The starting design is a 64-residue minibinder set against probable thymidylate kinase from Sulfolobaceae, an enzyme of the family that phosphorylates dTMP; the chain used here may be one domain of it.

Target sequence: MFLVSIEGIDGSGKTTLALKLVERLQKTGRRSLYTKEPFTPELTGMIERLGWNDPVALTLLFSADRRIHVKWMEEQNAEVVITDRYVHSTIAYQSAMGIEKEWIALVNSKFPQPQLTVLLDVDPNVAVSRIKKGDIFDFPEKRRLLEKVREKYLELARGDTFLVVDANRPIEEIQERVFTYLLERLP
Starting design: QAREELRYYYRQFQHAQRRYYRYSRDGGDPFPDEDRERLWRIQVAMTRRLVRFIDENGLDYYYL

Modelled complex:
Amino acid sequence: MFLVSIEGIDGSGKTTLALKLVERLQKTGRRSLYTKEPFTPELTGMIERLGWNDPVALTLLFSADRRIHVKWMEEQNAEVVITDRYVHSTIAYQSAMGIEKEWIALVNSKFPQPQLTVLLDVDPNVAVSRIKKGDIFDFPEKRRLLEKVREKYLELARGDTFLVVDANRPIEEIQERVFTYLLERLP
Amino acid sequence: QAREELRYYYRQFQHAQRRYYRYSRDGGDPFPDEDRERLWRIQVAMTRRLVRFIDENGLDYYYL
Repeated sequence: MFLVSIEGIDGSGKTTLALKLVERLQKTGRRSLYTKEPFTPELTGMIERLGWNDPVALTLLFSADRRIHVKWMEEQNAEVVITDRYVHSTIAYQSAMGIEKEWIALVNSKFPQPQLTVLLDVDPNVAVSRIKKGDIFDFPEKRRLLEKVREKYLELARGDTFLVVDANRPIEEIQERVFTYLLERLP
Repeated sequence: QAREELRYYYRQFQHAQRRYYRYSRDGGDPFPDEDRERLWRIQVAMTRRLVRFIDENGLDYYYL
């Protein structure tokens, strides 16, 4: 499978972009699949109960869930898999919460590296304004965390497999740029 | 109301997609290739339905 991850802070447009890219690939006859992390209902429930508490436990729970998810993705016989969040979400979020990125990377070292990571880079204030009603009681601590997460993503994006996109642009413009870039790299 | 409908369709998509994974409460055995292709076609149809619903209701940045 050709593995693509869509990354970015909450409200950056990851889910919409991922679904639209998969639909377009399917229309071209490619066997393409959308998925999302966290994947399992069981571990998603535990992750949600923790919220933004205990980044060590979050790292371990996301990583365990990812092991199950990777096995499932490999079993789908897809040419292209587009996952809404992957390893870099855990590195960016949990390192922004104070966990050493080297330890997070080690815990995730057994998972396949994406052939392409698309980072939807957006100012946290813009991302929050796009969310009609998510975290309705906006916490100053969460806004500061999202700024740190964005910084961690940009540090990671110096890698060769990243495409950084200005997520302030309209979704149709973003989709076209990413789809063209992806087609150039597909076998 | 449109947000609630999107969540409903997205949850139905996830439920169908996540039925056969390792250590699942409901499954665990590899399913036959015939069932695999049927589930694949369902995923394709549900992806198209989700994208159409997002576009028709202007939900481009709504997180799920």

Every structure and every binding effect below is a computed estimate, not a measurement, and would need experimental confirmation.

In the starting model, two binder helices and a C-terminal loop cover the target. On helix 1, Tyr10 and Phe13 lie against target Tyr34, Gln17 hydrogen-bonds to the backbone of Tyr34 and rests on Trp72, and Tyr21 sits among Phe39, Thr40, Pro41, Ile68 and Trp72 while hydrogen-bonding to Glu42. Arg22 forms a salt bridge with Glu75. On helix 2, Glu37 pairs with target Arg31, Trp40 covers Arg31 to Leu33, and Thr47, Leu50 and Val51 run along the target helix that holds Leu19 and Glu23. The loop brings Asp60, Tyr61 and Leu64 to Thr15, Thr16, Arg130 and Ile171. This design is the first parent.

The variant Q17R/R18P/V44I changes two neighbours on helix 1 and one residue on helix 2. Computed binding goes down sharply, and the parent stays. In the parent, Gln17 holds the Tyr34 backbone and Trp72, Arg18 hydrogen-bonds to the backbone of Pro38 and Phe39, and Val44 touches Gln26. The model does not settle on a placement for the variant, so there are no new contacts to compare. Proline tends to disrupt helices, which may contribute, but the three mutations are not separated.

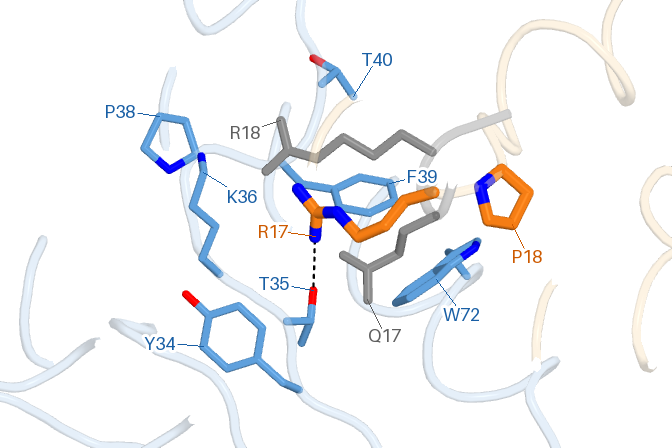
Q17R and R18P near target residues Tyr34, Phe39 and Trp72, with the old side chains in gray, the new ones in orange and the target's residues in blue. Throughout, dashed lines are the polar contacts of just the one model drawn; the text goes by what most predictions agree on, which may be fewer bonds.

The next variant, R3E/Q17S/R22Q, works along helix 1. The modelled interface deteriorates, and the parent is kept. Arg3 gives up its contact with Lys132. Ser17 still touches Trp72, and now Phe39, but the hydrogen bond to the Tyr34 backbone is gone. Gln22 finds no lasting partner where Arg22 had paired with Glu75; a neutral side chain cannot replace that salt bridge, a likely part of the loss. Arg18 gains a salt bridge with Glu42 but drops its backbone hydrogen bonds.

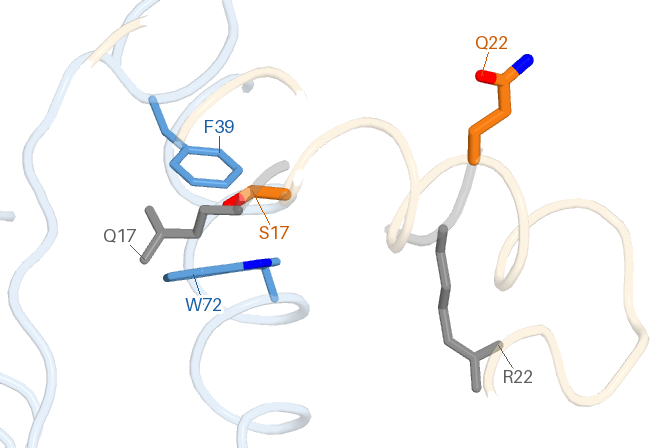
Q17S and R22Q near target residues Phe39 and Trp72, with the old binder laid onto the new pose.

W40Y/T47N alters two helix 2 positions that face the target. Computed binding goes up, and this variant becomes the parent. Trp40 had covered Arg31, Ser32, Leu33 and Ala78; Tyr40 keeps Arg31 and Leu33 and adds a hydrogen bond to the Ser32 backbone. Asn47 gives up Glu23 but hydrogen-bonds to the Leu19 backbone, which Thr47 did not. Polar groups that meet exposed backbone may explain the gain, though the binder also shifts as a whole and Asp60 loses its contacts.

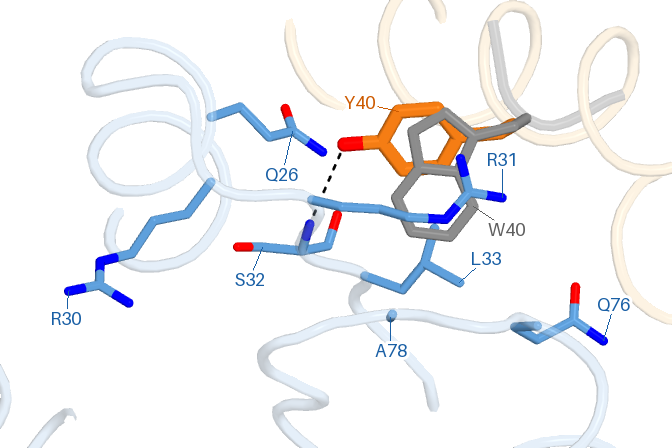
W40Y near target residues Arg31, Ser32, Leu33 and Ala78.

Y9L/D60Q/L64N changes one helix 1 residue and two in the C-terminal loop. The modelled interface improves again, and the variant is carried forward. Asp60 had no lasting contact in this parent; Gln60 lies against Thr16 and Ile171, and its backbone hydrogen-bonds to Thr16. Leu64 had touched Thr15, whereas Asn64 reaches Asp10, Gly11 and Lys14, hydrogen-bonding to the last. An amide can form such a bond and a leucine side chain cannot, which probably helps. Position 9 touches nothing lasting before or after, so its share is unknown.

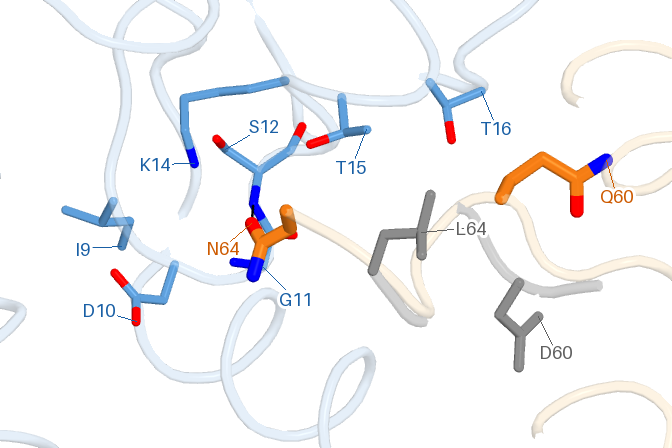
L64N and D60Q near target residues Asp10, Gly11, Lys14 and Thr16, with the old binder laid onto the new pose.

In E37D/L50D, both mutations are on helix 2. Computed binding drops by a large margin; the parent remains. Glu37 had been paired with Arg31, and Leu50 had rested against Leu19. Again the model finds no dependable placement, so the new contacts cannot be read. A charged aspartate is a poor match for the greasy side chain of Leu19, which makes L50D a plausible contributor, not a proven one.

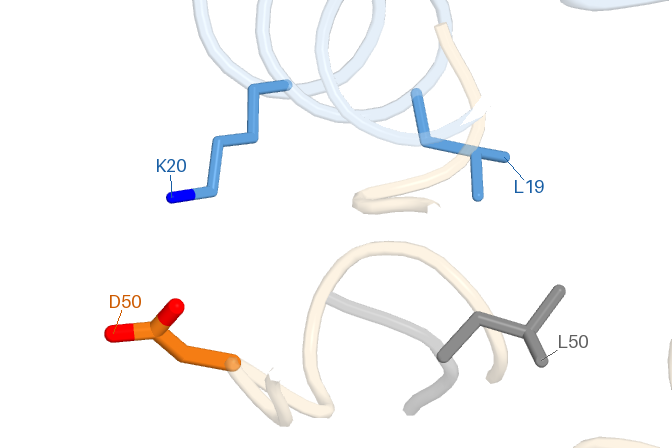
L50D near target residues Leu19 and Lys20, with the variant laid onto the earlier design's pose.

Q43I/V44A/Y61L combines two helix 2 mutations with one in the loop. The result is a deterioration, and the parent holds. Ile43 keeps only a glancing touch on Leu33, losing those on Tyr34, Trp72 and Gln76. Ala44 has less side chain to offer Gln26 than Val44 did, and that contact fades, a possible part of the cost. Tyr61 had met Ser12, Gly13 and Arg130; Leu61 moves to Thr15 and hydrogen-bonds through its backbone to Thr16, while Gln60 loses its own backbone bond there.

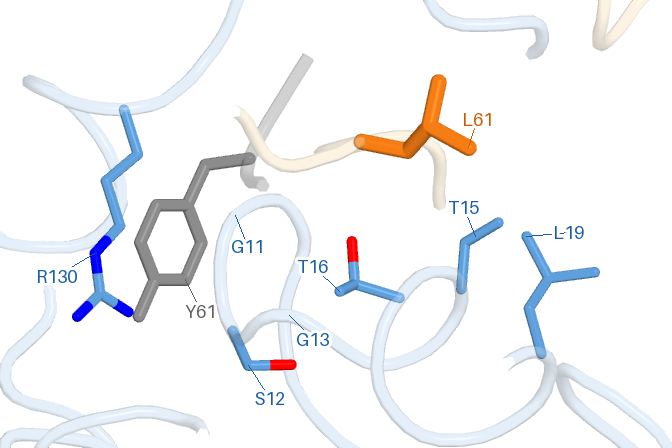
Y61L near target residues Ser12, Gly13, Thr15, Thr16 and Arg130.

Q17N/R36Y/L39F touches helix 1 once and helix 2 twice. Computed binding goes down, so the parent is unchanged. Asn17 still rests on Trp72 but loses the hydrogen bond to the Tyr34 backbone; its side chain is shorter than glutamine's, which may be why. Tyr36 only grazes the area where Arg36 had covered Gln76 and Asn77. Phe39 gains a real contact with Trp72, yet elsewhere Tyr21 loses Thr40 and its hydrogen bond to Glu42.

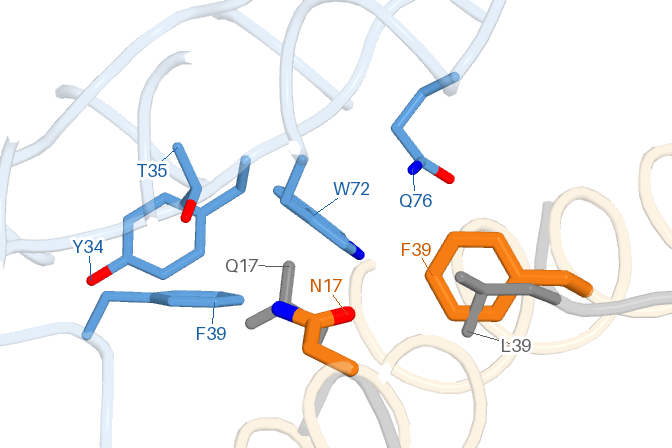
Q17N and L39F near target residues Tyr34, Phe39, Trp72 and Gln76.

R3E/V44L pairs the start of helix 1 with the middle of helix 2. The modelled interface is worse, and the parent stays in place. Arg3 had only a slight touch on Lys133, and Glu3 has no lasting contact at all. Leu44 covers Gln26 much as Val44 did. The losses appear elsewhere: Tyr10 leaves Tyr34, Gln17 leaves Trp72, and Arg18 drops its hydrogen bond to the Phe39 backbone. The direct contacts of the mutated residues do not explain why.

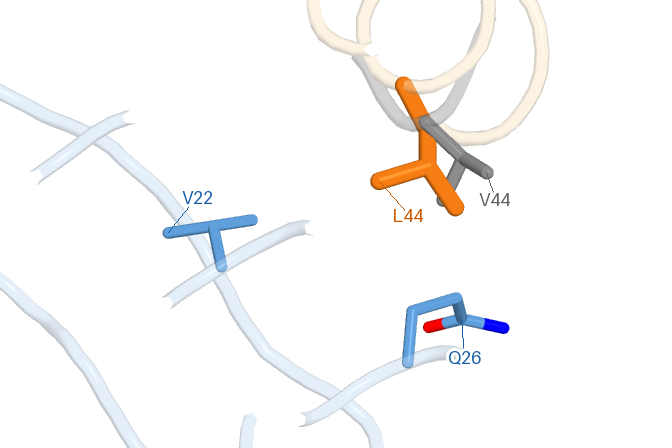
V44L near target residues Val22 and Gln26.

F13I/R18H/Y21T/E37D makes three mutations on helix 1 and one on helix 2. Computed binding falls, and the parent is retained. Ile13 loses Tyr34. His18 touches Thr40 and Pro41 but no longer hydrogen-bonds to the Phe39 backbone. Thr21 keeps Phe39 and Trp72 while giving up Thr40, Pro41, Ile68 and the hydrogen bond to Glu42; threonine is far smaller than tyrosine, so it probably covers too little here. Asp37 preserves the salt bridge with Arg31, so that contact does not account for the result.

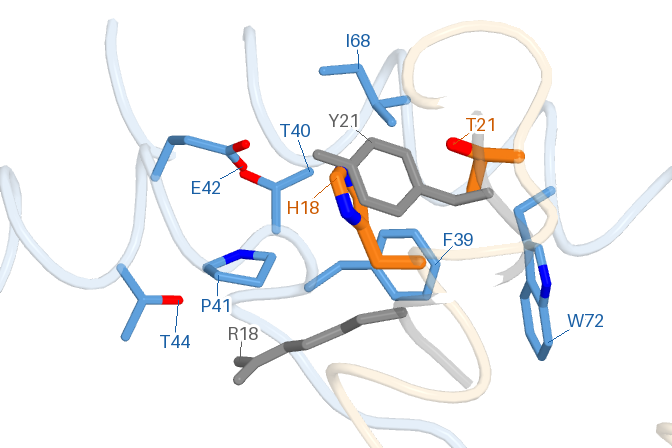
Y21T and R18H near target residues Phe39, Thr40, Pro41, Glu42, Ile68 and Trp72.

A2P/S24K/Q43I/I54M spreads four mutations over both helices. The modelled interface improves, and this variant becomes the parent. Ser24 had hydrogen-bonded to Glu75; Lys24 forms a salt bridge with it, and the pairing of opposite charges is a reasonable source of some of the gain. Met54 settles against Thr16 and Leu19, which Ile54 only grazed. Ile43 again keeps just a light touch on Leu33, and position 2 has no lasting contact either way. The binder shifts too: Tyr10 gains Thr15 and Phe13 gains Leu19, while Arg18 leaves Pro41.

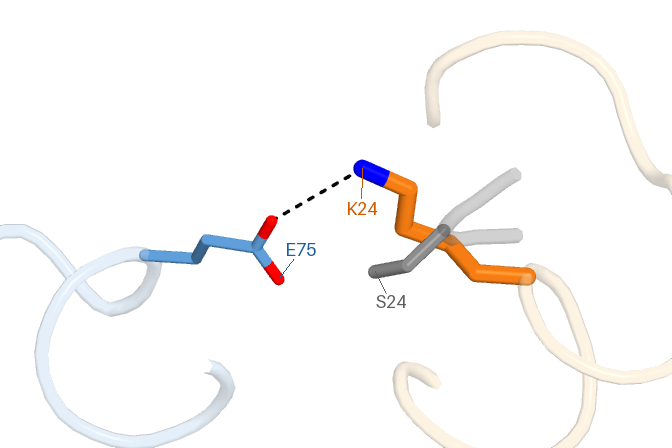
S24K near target residue Glu75, with the old binder laid onto the new pose.

R36Y/Y40I/L50Y/Y63E places three mutations on helix 2 and one in the loop. Computed binding goes down heavily; the parent survives. Tyr36 exchanges a hydrogen bond to the Glu75 backbone for contacts with Gln76. Ile40 still meets Leu33 but loses Arg31 and the bond to the Ser32 backbone, since its side chain has no hydroxyl, and this may account for part of the drop. Tyr50 keeps touching Leu19, and Glu63 loses a faint contact with Ile131. The size of the fall is not clear from these changes alone.

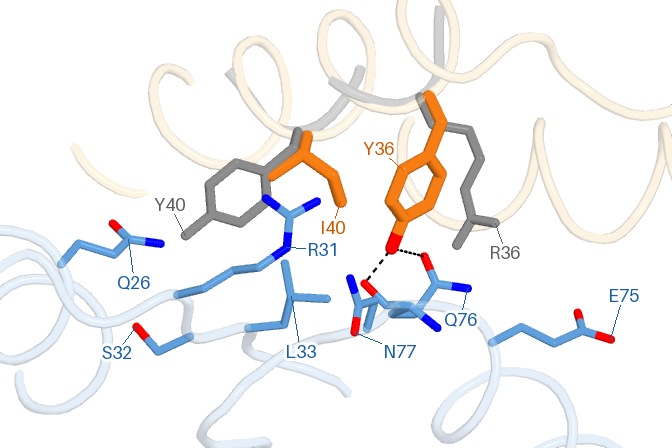
Y40I and R36Y near target residues Arg31, Ser32, Leu33, Glu75 and Gln76.

Y20L/R25M/N47S follows, with two mutations late on helix 1 and one on helix 2. The modelled interface deteriorates, leaving the parent as it was. Leu20 loses Glu75. Met25 cannot keep the salt bridge Arg25 made with Glu42, because it carries no charge, a likely cost. Ser47 only brushes Leu19 and Gln26, without Asn47's hydrogen bond to the Leu19 backbone. Leu50 also comes away from Leu19.

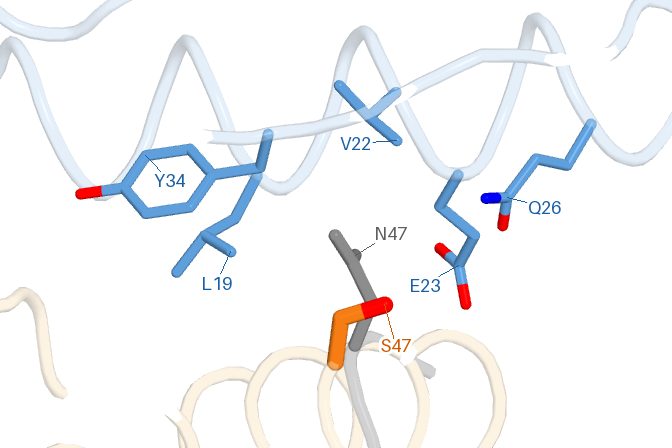
N47S near target residues Leu19, Val22, Glu23 and Gln26.

F13H/Q17E changes two helix 1 residues one turn apart. Computed binding drops steeply, and the parent is kept. His13 still meets Tyr34 but not Leu19; being more polar than phenylalanine, it probably suits that greasy neighbour less. Glu17 stays on Trp72 and gains a backbone hydrogen bond to it, but loses the side-chain bond to the Tyr34 backbone. Asn64, in the distant loop, also loses its hydrogen bonds to Thr15 and Tyr34.

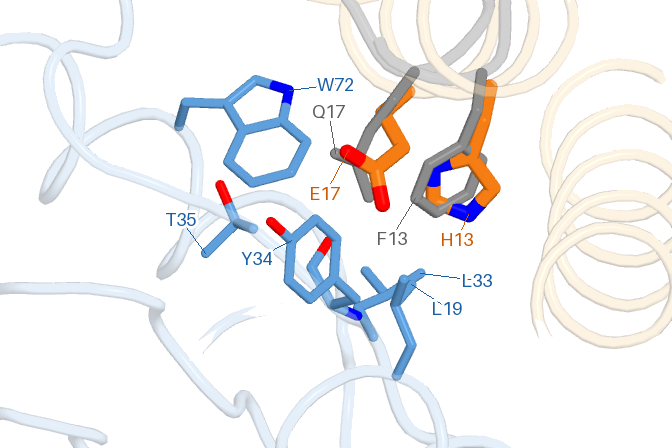
Q17E and F13H near target residues Leu19, Tyr34 and Trp72.

R36K/N47H/Q60D/N64S covers helix 2 and the loop. The outcome is worse than the parent, which stays. Lys36 loses the hydrogen bond to the Glu75 backbone. His47 keeps the one to the Leu19 backbone and adds contact with Val22, so that site looks intact. Asp60 retains Thr16 but not Ile171. Ser64 holds Thr15 and Asp84 yet loses Tyr34 and the backbone bond to Lys14; serine is shorter than asparagine, which may explain the missed Tyr34.

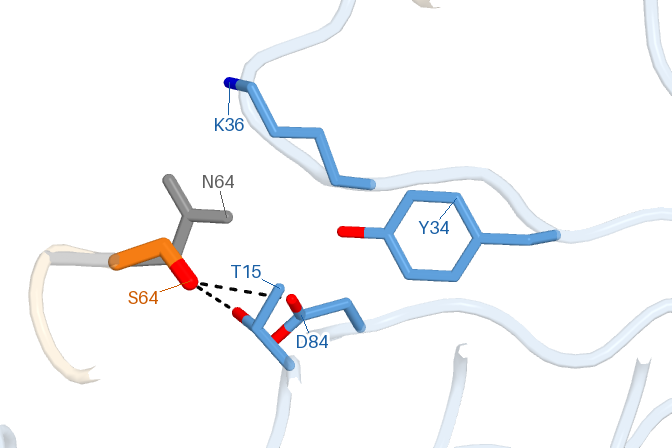
N64S near target residues Thr15, Tyr34, Lys36 and Asp84.

R7E/Y40F/N64S touches both helices and the loop. Computed binding goes down, and the parent stands. Glu7 gains only a faint touch on Lys132. Phe40 keeps Arg31 and Leu33 but, lacking a hydroxyl, loses the hydrogen bond to the Ser32 backbone, a probable part of the loss. Ser64 again misses Tyr34, this time keeping its backbone bond to Lys14.

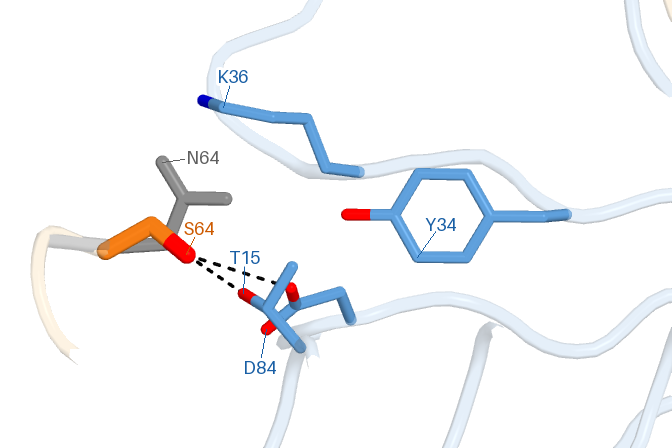
N64S near target residues Thr15, Tyr34, Lys36 and Asp84, here in the variant with R7E and Y40F.

The overall best is therefore the A2P/S24K/Q43I/I54M variant, which also carries W40Y, T47N, Y9L, D60Q and L64N. Its predicted binding is far better than the starting design's, and the model places it with confidence.

Final design: QPREELRYLYRQFQHAQRRYYRYKRDGGDPFPDEDRERLYRIIVAMNRRLVRFMDENGLQYYYN

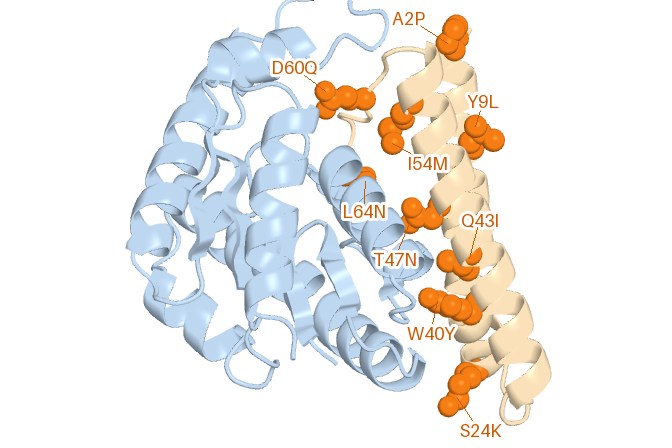
The whole final complex, with the target in pale blue, the binder in pale orange and the side chains that differ from the start as orange spheres.

What the predictions favor begins on helix 1. Large aromatics suit positions 10, 13 and 21, against Thr15, Leu19, Tyr34 and the stretch from Phe39 to Glu42. Glutamine suits position 17: serine, asparagine and glutamate all lose the bond to the Tyr34 backbone. Arginine at 18 reaches the Phe39 backbone, and positive charges at 24 and 25 answer Glu75 and Glu42.

On helix 2, the predictions favor arginine at 36, tyrosine at 40 and asparagine at 47, each hydrogen-bonding to target backbone. Valine at 44 and leucine at 50 fit beside Gln26 and Leu19, and methionine at 54 adds to that greasy patch. In the loop, neutral glutamine at 60 and asparagine at 64 look better than the aspartate and leucine they replace.

The things to avoid are proline at 18, aspartate at 50, small or uncharged replacements at 21 and 25, and side chains at 40 that cannot hydrogen-bond to Ser32. All of this keeps a caveat: every variant combines mutations, so no single position is proven responsible. Isoleucine at 43 appears in both a better and a worse variant, and aspartate at 37 can keep the Arg31 salt bridge, so those two choices remain open.